An arginine on a strand of the target lies between a positively charged helix and a proline-rich loop, and the starting minibinder brings two of its helices up against this site. The target is a pyridoxamine 5'-phosphate oxidase family protein from Streptomyces. Every structure here, and every gain, loss or tie, is a computational estimate rather than a measurement.

Target sequence: MSRARVELRAATRAFLTSPHPAAFTTLRPDGTPHVTPVRFTFDAATGLVRVTTRAGARKARNVVAGGPAAPVALCQADGFRWVTLEGRAAVTDDPARLAEAIRRYSDRYGADPPAPPDLVVVEIAVDRVLSRDL

Starting binder: MSMEEEIEKLVEKFKKLSKNKNPSEEEIDKVFDEVIEFKKKVGNAKVDNELYTKISYVLHKKPNERVDDRLDEVFPV

Here is the predicted structure of the unmutated complex.
């Protein structure tokens, strides 16, 4: 079966290309939420969201602890306009996937992401979109 | 003293911290407080990438949850 892909309205896709940071929610091992702002990229062709971070960061550790498909959410808001992307996440340090995440980040934000020695990418397969009038 | 020399002094403090197998929360917080003071003095945007990268290099082989949490707090994405 082909990979499921969430269809996004044109206004939603346009909003997600803006440079606004998004609130990224992961679950700690005890089930409590951890929320921090992140930069991210969204690939409409695959439905994949990418967040670069350190392997030691709380968000990365939370995703690893949540297993191979850890539930996560990412909300980008600008005033009254907002989009929440819900999905399942995993962490990878695969060199080719890291290189792709770095390229996409640089294309969106005009500069490379910070490159700590334990750089990883959180890959989120989006399976639900919430928004209002986007 | 040049900005690079100040960065190197801060990095050396993290090297000393990393030699302690079980640093206290107070020891950890004091070193990060110095980073915060430095960033306020020189401007966060000018130093964040270099400091984050160098400090992460020193610390990544010695995991410590307090240190990792403070690193995330002091260097937002």
């Amino acid at each position: 079966m082909s990979r499921a892909r969430v269809e996004l309205r044109a206004a939603t896709r346009a909003f997600l290309t803006s440079p606004h940071p998004a609130a990224f929610t992961t679950l700690r091992p005890d089930g409590t939420p951890h929320v921090t702002p992140v930069r991210f990229t969204f690939d409409a062709a695959t439905g994949l969201v990418r967040v670069t971070t350190r392997a030691g960061a709380r968000k990365a550790r939370n995703v690893v602890a949540g297993g191979p498909a850890a539930p996560v959410a990412l909300c980008q808001a600008d005033g009254f306009r907002w989009v929440t992307l819900e999905g399942r996440a995993a962490v990878t340090d695969d060199p080719a996937r890291l290189a792709e995440a770095i390229r996409r980040y640089s294309d969106r934000y005009g500069a490379d992401p910070p490159a700590p020695p334990d750089l990883v990418v959180v890959e989120i397969a989006v399976d639900r979109v919430l928004s209002r009038d986007l | 003293m040049s900005m690079e020399e100040e960065i190197e002094k801060l990095v050396e403090k993290f090297k000393k911290l990393s030699k302690n197998k079980n640093p206290s929360e107070e020891e950890i917080d004091k070193v990060f407080d110095e980073v915060i003071e430095f960033k306020k003095k020189v401007g966060n945007a000018k130093v964040d990438n270099e400091l984050y990268t160098k400090i992460s290099y020193v610390l990544h082989k010695k995991p410590n949850e307090r240190v990792d949490d403070r690193l995330d707090e002091v260097f937002p994405v």

## Design 1: D69E

Asp69, on the binder's fourth helix, forms a salt bridge with target Arg58. Lengthening it to glutamate is predicted to diminish binding. Glu69 only grazes Arg58, and binder Asp68 loses contacts with target Arg54 and Gly56. The extra methylene probably misplaces the charge.

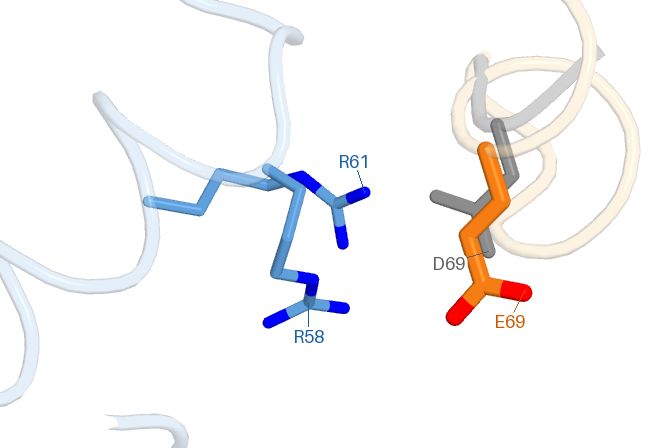
D69E near target Arg58 and Arg61, with the old side chain gray, the new one orange and target residues blue. These views use one predicted model apiece and draw its polar contacts as dashes; the description keeps to bonds found in a majority of the models.

## Design 2: D68S

Asp68, on the same helix, makes a salt bridge and a backbone hydrogen bond to target Arg54 and rests against Gly56. Serine comes out far ahead in the prediction, and D68S becomes the current lead. Ser68 keeps the backbone bond and adds hydrogen bonds to Arg54 and the Gly56 backbone. A small hydroxyl seems to fit this spot better than a carboxylate, even at the cost of a salt bridge.

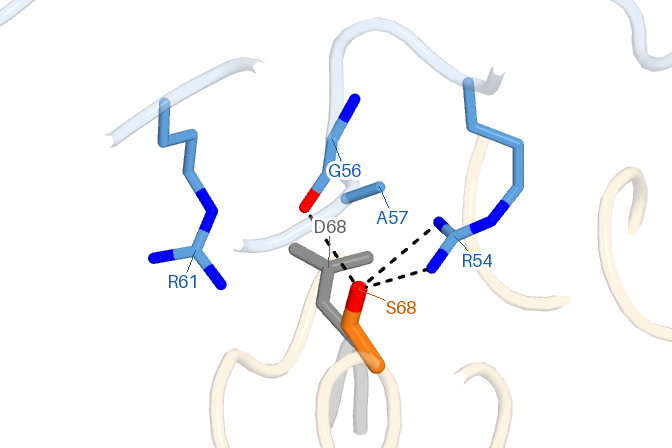
D68S with target Arg54, Gly56, Ala57 and Arg61.

## Design 3: D48E

Asp48, on the binder's third helix, has no lasting contact with the target. With glutamate the design ranks about the same, so the edit is left behind. Glu48 does not engage the target either.

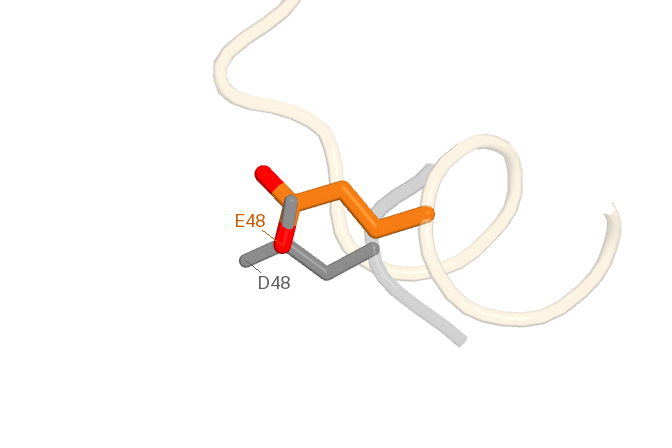
D48E, with no target residue near enough to draw.

## Design 4: Y57A

Binder Tyr57, on helix 3, packs against Pro117 in the target's proline-rich loop. Trimming it to alanine leaves predicted binding essentially unchanged, and tyrosine stays. Ala57 still touches Pro117, which suggests the ring is dispensable.

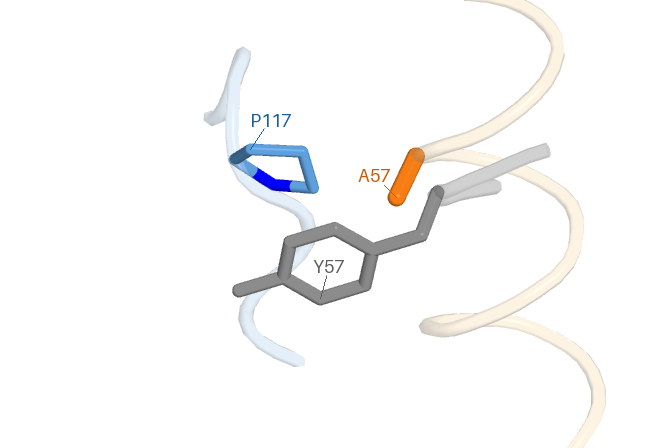
Y57A beside target Pro117.

## Design 5: E73Q

Glu73, on binder helix 4, holds no steady contact. Its amide counterpart, glutamine, is predicted to boost binding and joins D68S in the current lead. Gln73 merely brushes target Thr36 and Pro37, but the surroundings change. Binder Thr53 hydrogen-bonds to the target's Ala115 backbone, Asp69 trades target Arg58 for His34, and Asp72 gains a salt bridge to target Lys59, while Ser68 lets go of Gly56. Removing an unpartnered charge may allow this new seating.

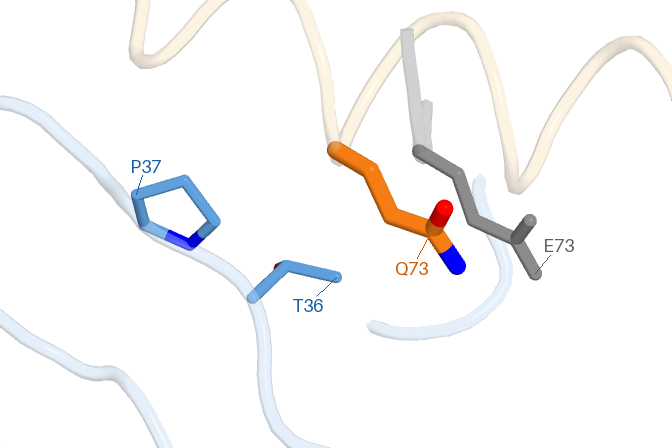
E73Q with target Thr36 and Pro37.

## Design 6: N49L

Asn49, on binder helix 3, hydrogen-bonds to the backbone of target Asp112 and packs against Pro114. Leucine, similar in size but nonpolar, ranks far worse. It keeps the Pro114 contact, but the binder shifts and the links to target Ala115, His34 and Lys59 disappear. The amide's hydrogen bond likely holds the helix in register with the loop.

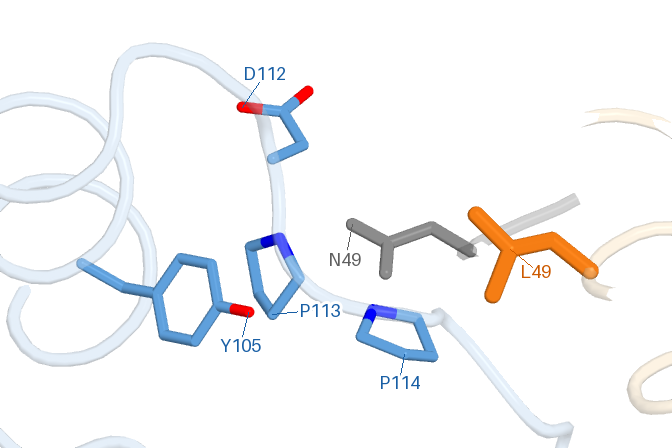
N49L with target Tyr105, Asp112, Pro113 and Pro114.

## Design 7: M3Q

Met3 sits on the binder's first helix and makes no regular contact with the target. Glutamine comes out level in the prediction and is not kept. It too stays clear of the interface.

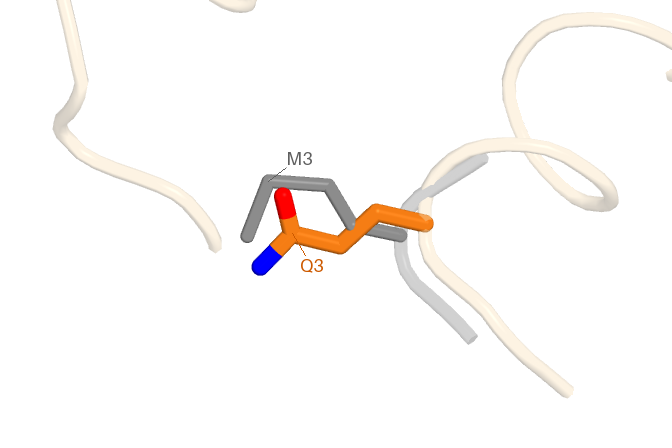
M3Q, with no target residue within drawing range.

## Design 8: Q73D

Binder Gln73 lightly touches target Thr36 and Pro37. Aspartate is predicted to diminish binding sharply. Asp73 finds no steady partner, and the links to target Ala115, His34 and Lys59 are lost. Both acids trail glutamine here, so negative charge is probably unwelcome at this position, although the target site as a whole is basic.

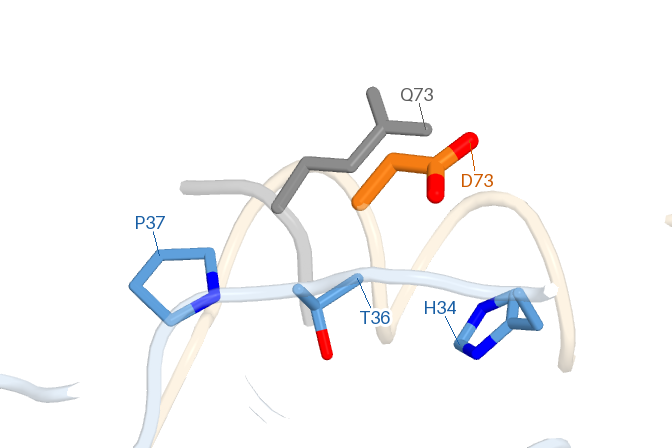
Q73D near target His34, Thr36 and Pro37.

## Design 9: D72Y

Asp72, on binder helix 4, forms salt bridges with target Arg54 and Lys59. Tyrosine falls far behind in the prediction. The complex cannot be modelled with confidence, so there are no trustworthy new contacts to read. Lost charge pairing, added bulk or both could be responsible.

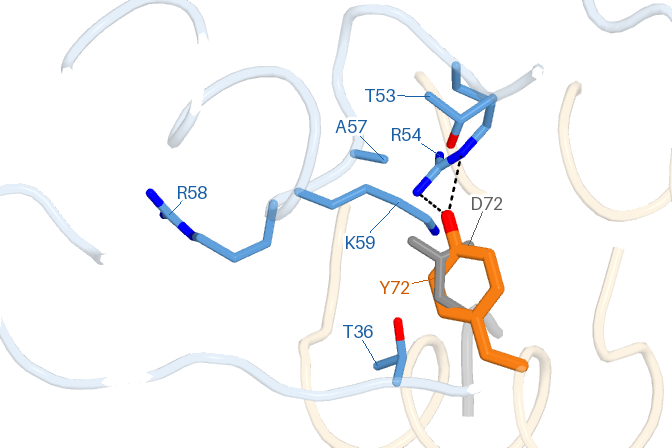
D72Y with target residues including Arg54, Arg58 and Lys59.

## Design 10: T53N

Binder Thr53, on helix 3, hydrogen-bonds to the backbone of target Ala115. Asparagine ranks about even, and threonine remains. Asn53 preserves the bond and packs against Pro114 and Ala115, so either small polar residue appears able to do the job.

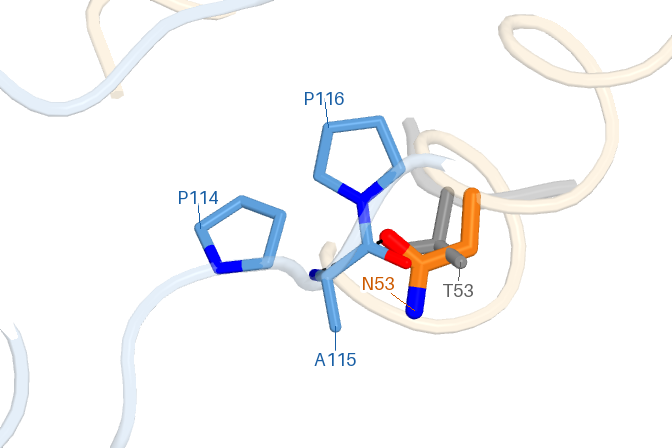
T53N along target Pro114, Ala115 and Pro116.

## Design 11: E65K

Glu65, on binder helix 4, pairs with Arg58 and Arg61 on the target's basic helix. Reversing its charge with lysine ranks far worse. Lys65 sits close to Arg61, and the links to target Ala115, His34 and Lys59 vanish. Attraction turned into repulsion is the likely cause.

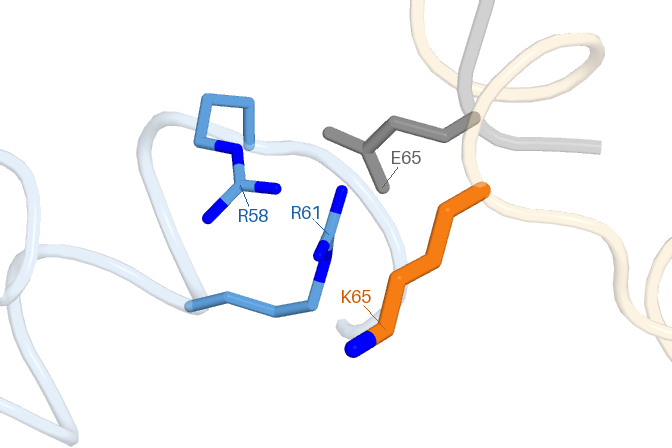
E65K facing target Arg58 and Arg61.

## Design 12: V77Y

Val77, in the binder's C-terminal tail, packs against target Pro114. Tyrosine comes out behind in the prediction. Tyr77 lies instead on target Pro21, Pro37, Val38 and Arg39, and again the Ala115, His34 and Lys59 links go. Accommodating the ring may cost more elsewhere than its packing returns.

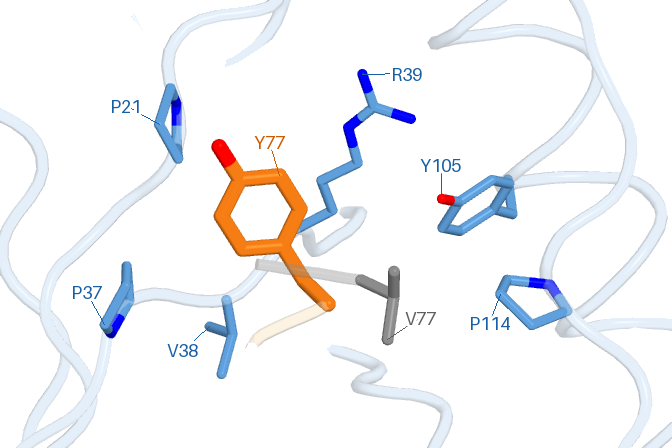
V77Y with target residues including Pro21, Pro37, Val38, Arg39 and Pro114.

## Design 13: D48E

This edit returns on a binder that now carries Gln73, with Asp48 still lacking a steady contact. This time the design ranks better, and D48E enters the current lead. Glu48 has no target partner, but its neighbour Asn49 gains a hydrogen bond to target Tyr105. The effect may be indirect, perhaps through glutamate's greater preference for helices, though the contacts do not explain why the earlier attempt was neutral.

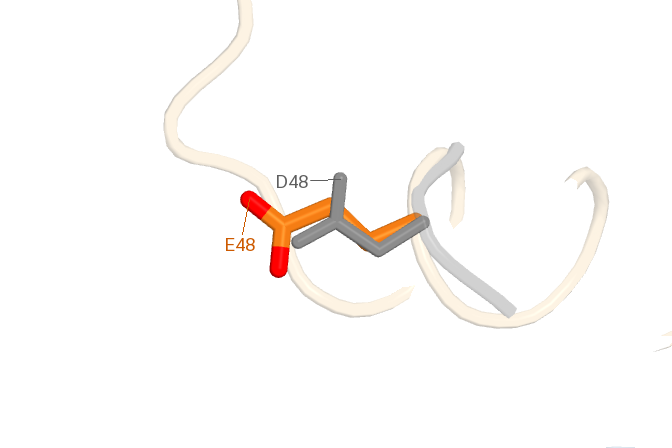
D48E, with no target residue close enough to show.

## Design 14: H60Y

His60, on binder helix 3, packs against target Pro117. Tyrosine makes little difference to predicted binding and is not carried forward. Tyr60 keeps Pro117 and also reaches Asp118, so this edge of the interface seems to accept either ring.

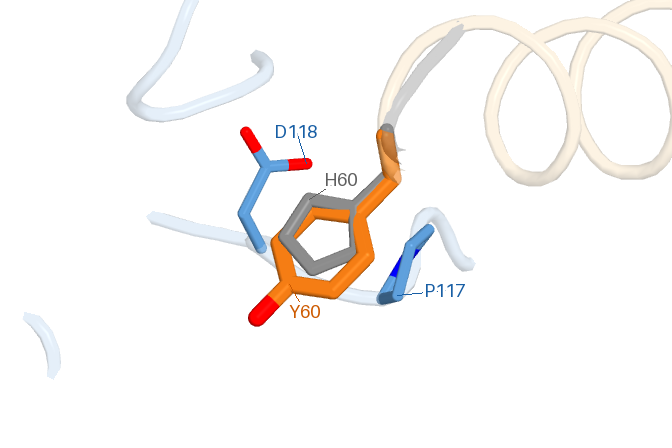
H60Y with target Pro117 and Asp118.

## Design 15: S56Q

Ser56, on binder helix 3, sits against target Pro116. The longer glutamine is predicted to diminish binding greatly. Gln56 packs on both Pro116 and target Arg54, while binder Ser68 loses its hydrogen bonds to Arg54 and Asp69 loses target His34. The new side chain probably crowds the arginine and disturbs its hold on helix 4.

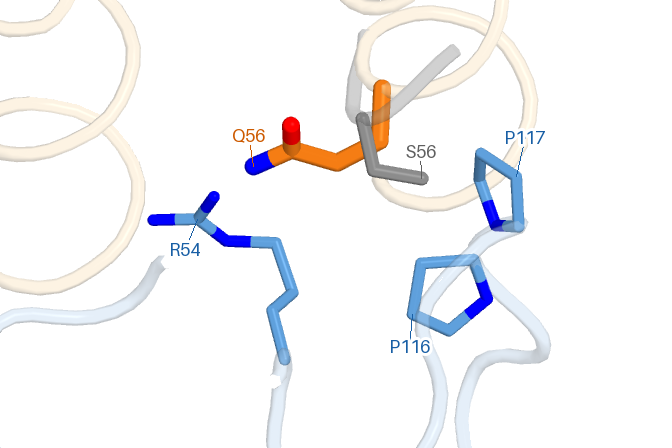
S56Q with target Arg54, Pro116 and Pro117.

## Design 16: L71W

Leu71, on binder helix 4, makes only glancing contact with target Arg54. Tryptophan ranks far worse. It engages Arg54 no more closely, and binder Asn49, Tyr52 and Thr53 lose their hydrogen bonds to target Tyr105, Arg54 and Ala115, respectively. Those losses all fall on helix 3, suggesting that the bulky ring displaces it.

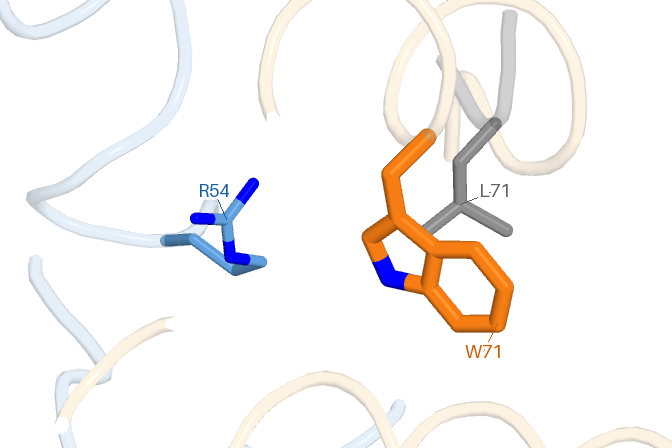
L71W beside target Arg54.

## The resulting binder

The best design is design 13, carrying D48E/D68S/E73Q. It ranks far better than the start, and its interface is predicted with confidence.

Final sequence: MSMEEEIEKLVEKFKKLSKNKNPSEEEIDKVFDEVIEFKKKVGNAKVENELYTKISYVLHKKPNERVSDRLDQVFPV

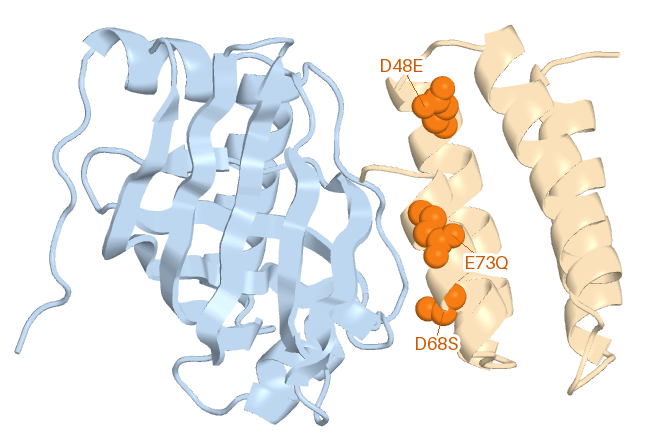
The final complex, with the target pale blue, the binder pale orange and side chains that differ from the start as orange spheres.

## What this target wants

The predictions favor a binder organized around target Arg54, with Tyr52 packing and hydrogen-bonding against it, a small hydroxyl at binder position 68, and Asp72 bridging it and target Lys59. They favor an acid at binder position 65 for target Arg58 and Arg61, and aspartate over glutamate at 69, although that comparison was made before Asp69 moved to target His34. At binder position 73, a neutral amide is preferred to either acid.

Along the target's proline-rich loop, the predictions favor polar side chains that bond to the backbone: asparagine at binder position 49, and threonine or asparagine at 53. Serine suits 56, while 57 and 60 tolerated the edits tried. In the binder's tail, Pro76 rests on target Pro21 and Pro37, and Val77 touches Pro114 and pairs backbone to backbone with target Arg39. Glutamate at binder position 48 helps only in the later background.

The predictions argue against a positive charge at binder position 65, a nonpolar replacement at 49, and extra bulk at 56, 71, 72 or 77. New contacts from a larger side chain are a poor trade in these models when they cost the existing hydrogen bonds and salt bridges.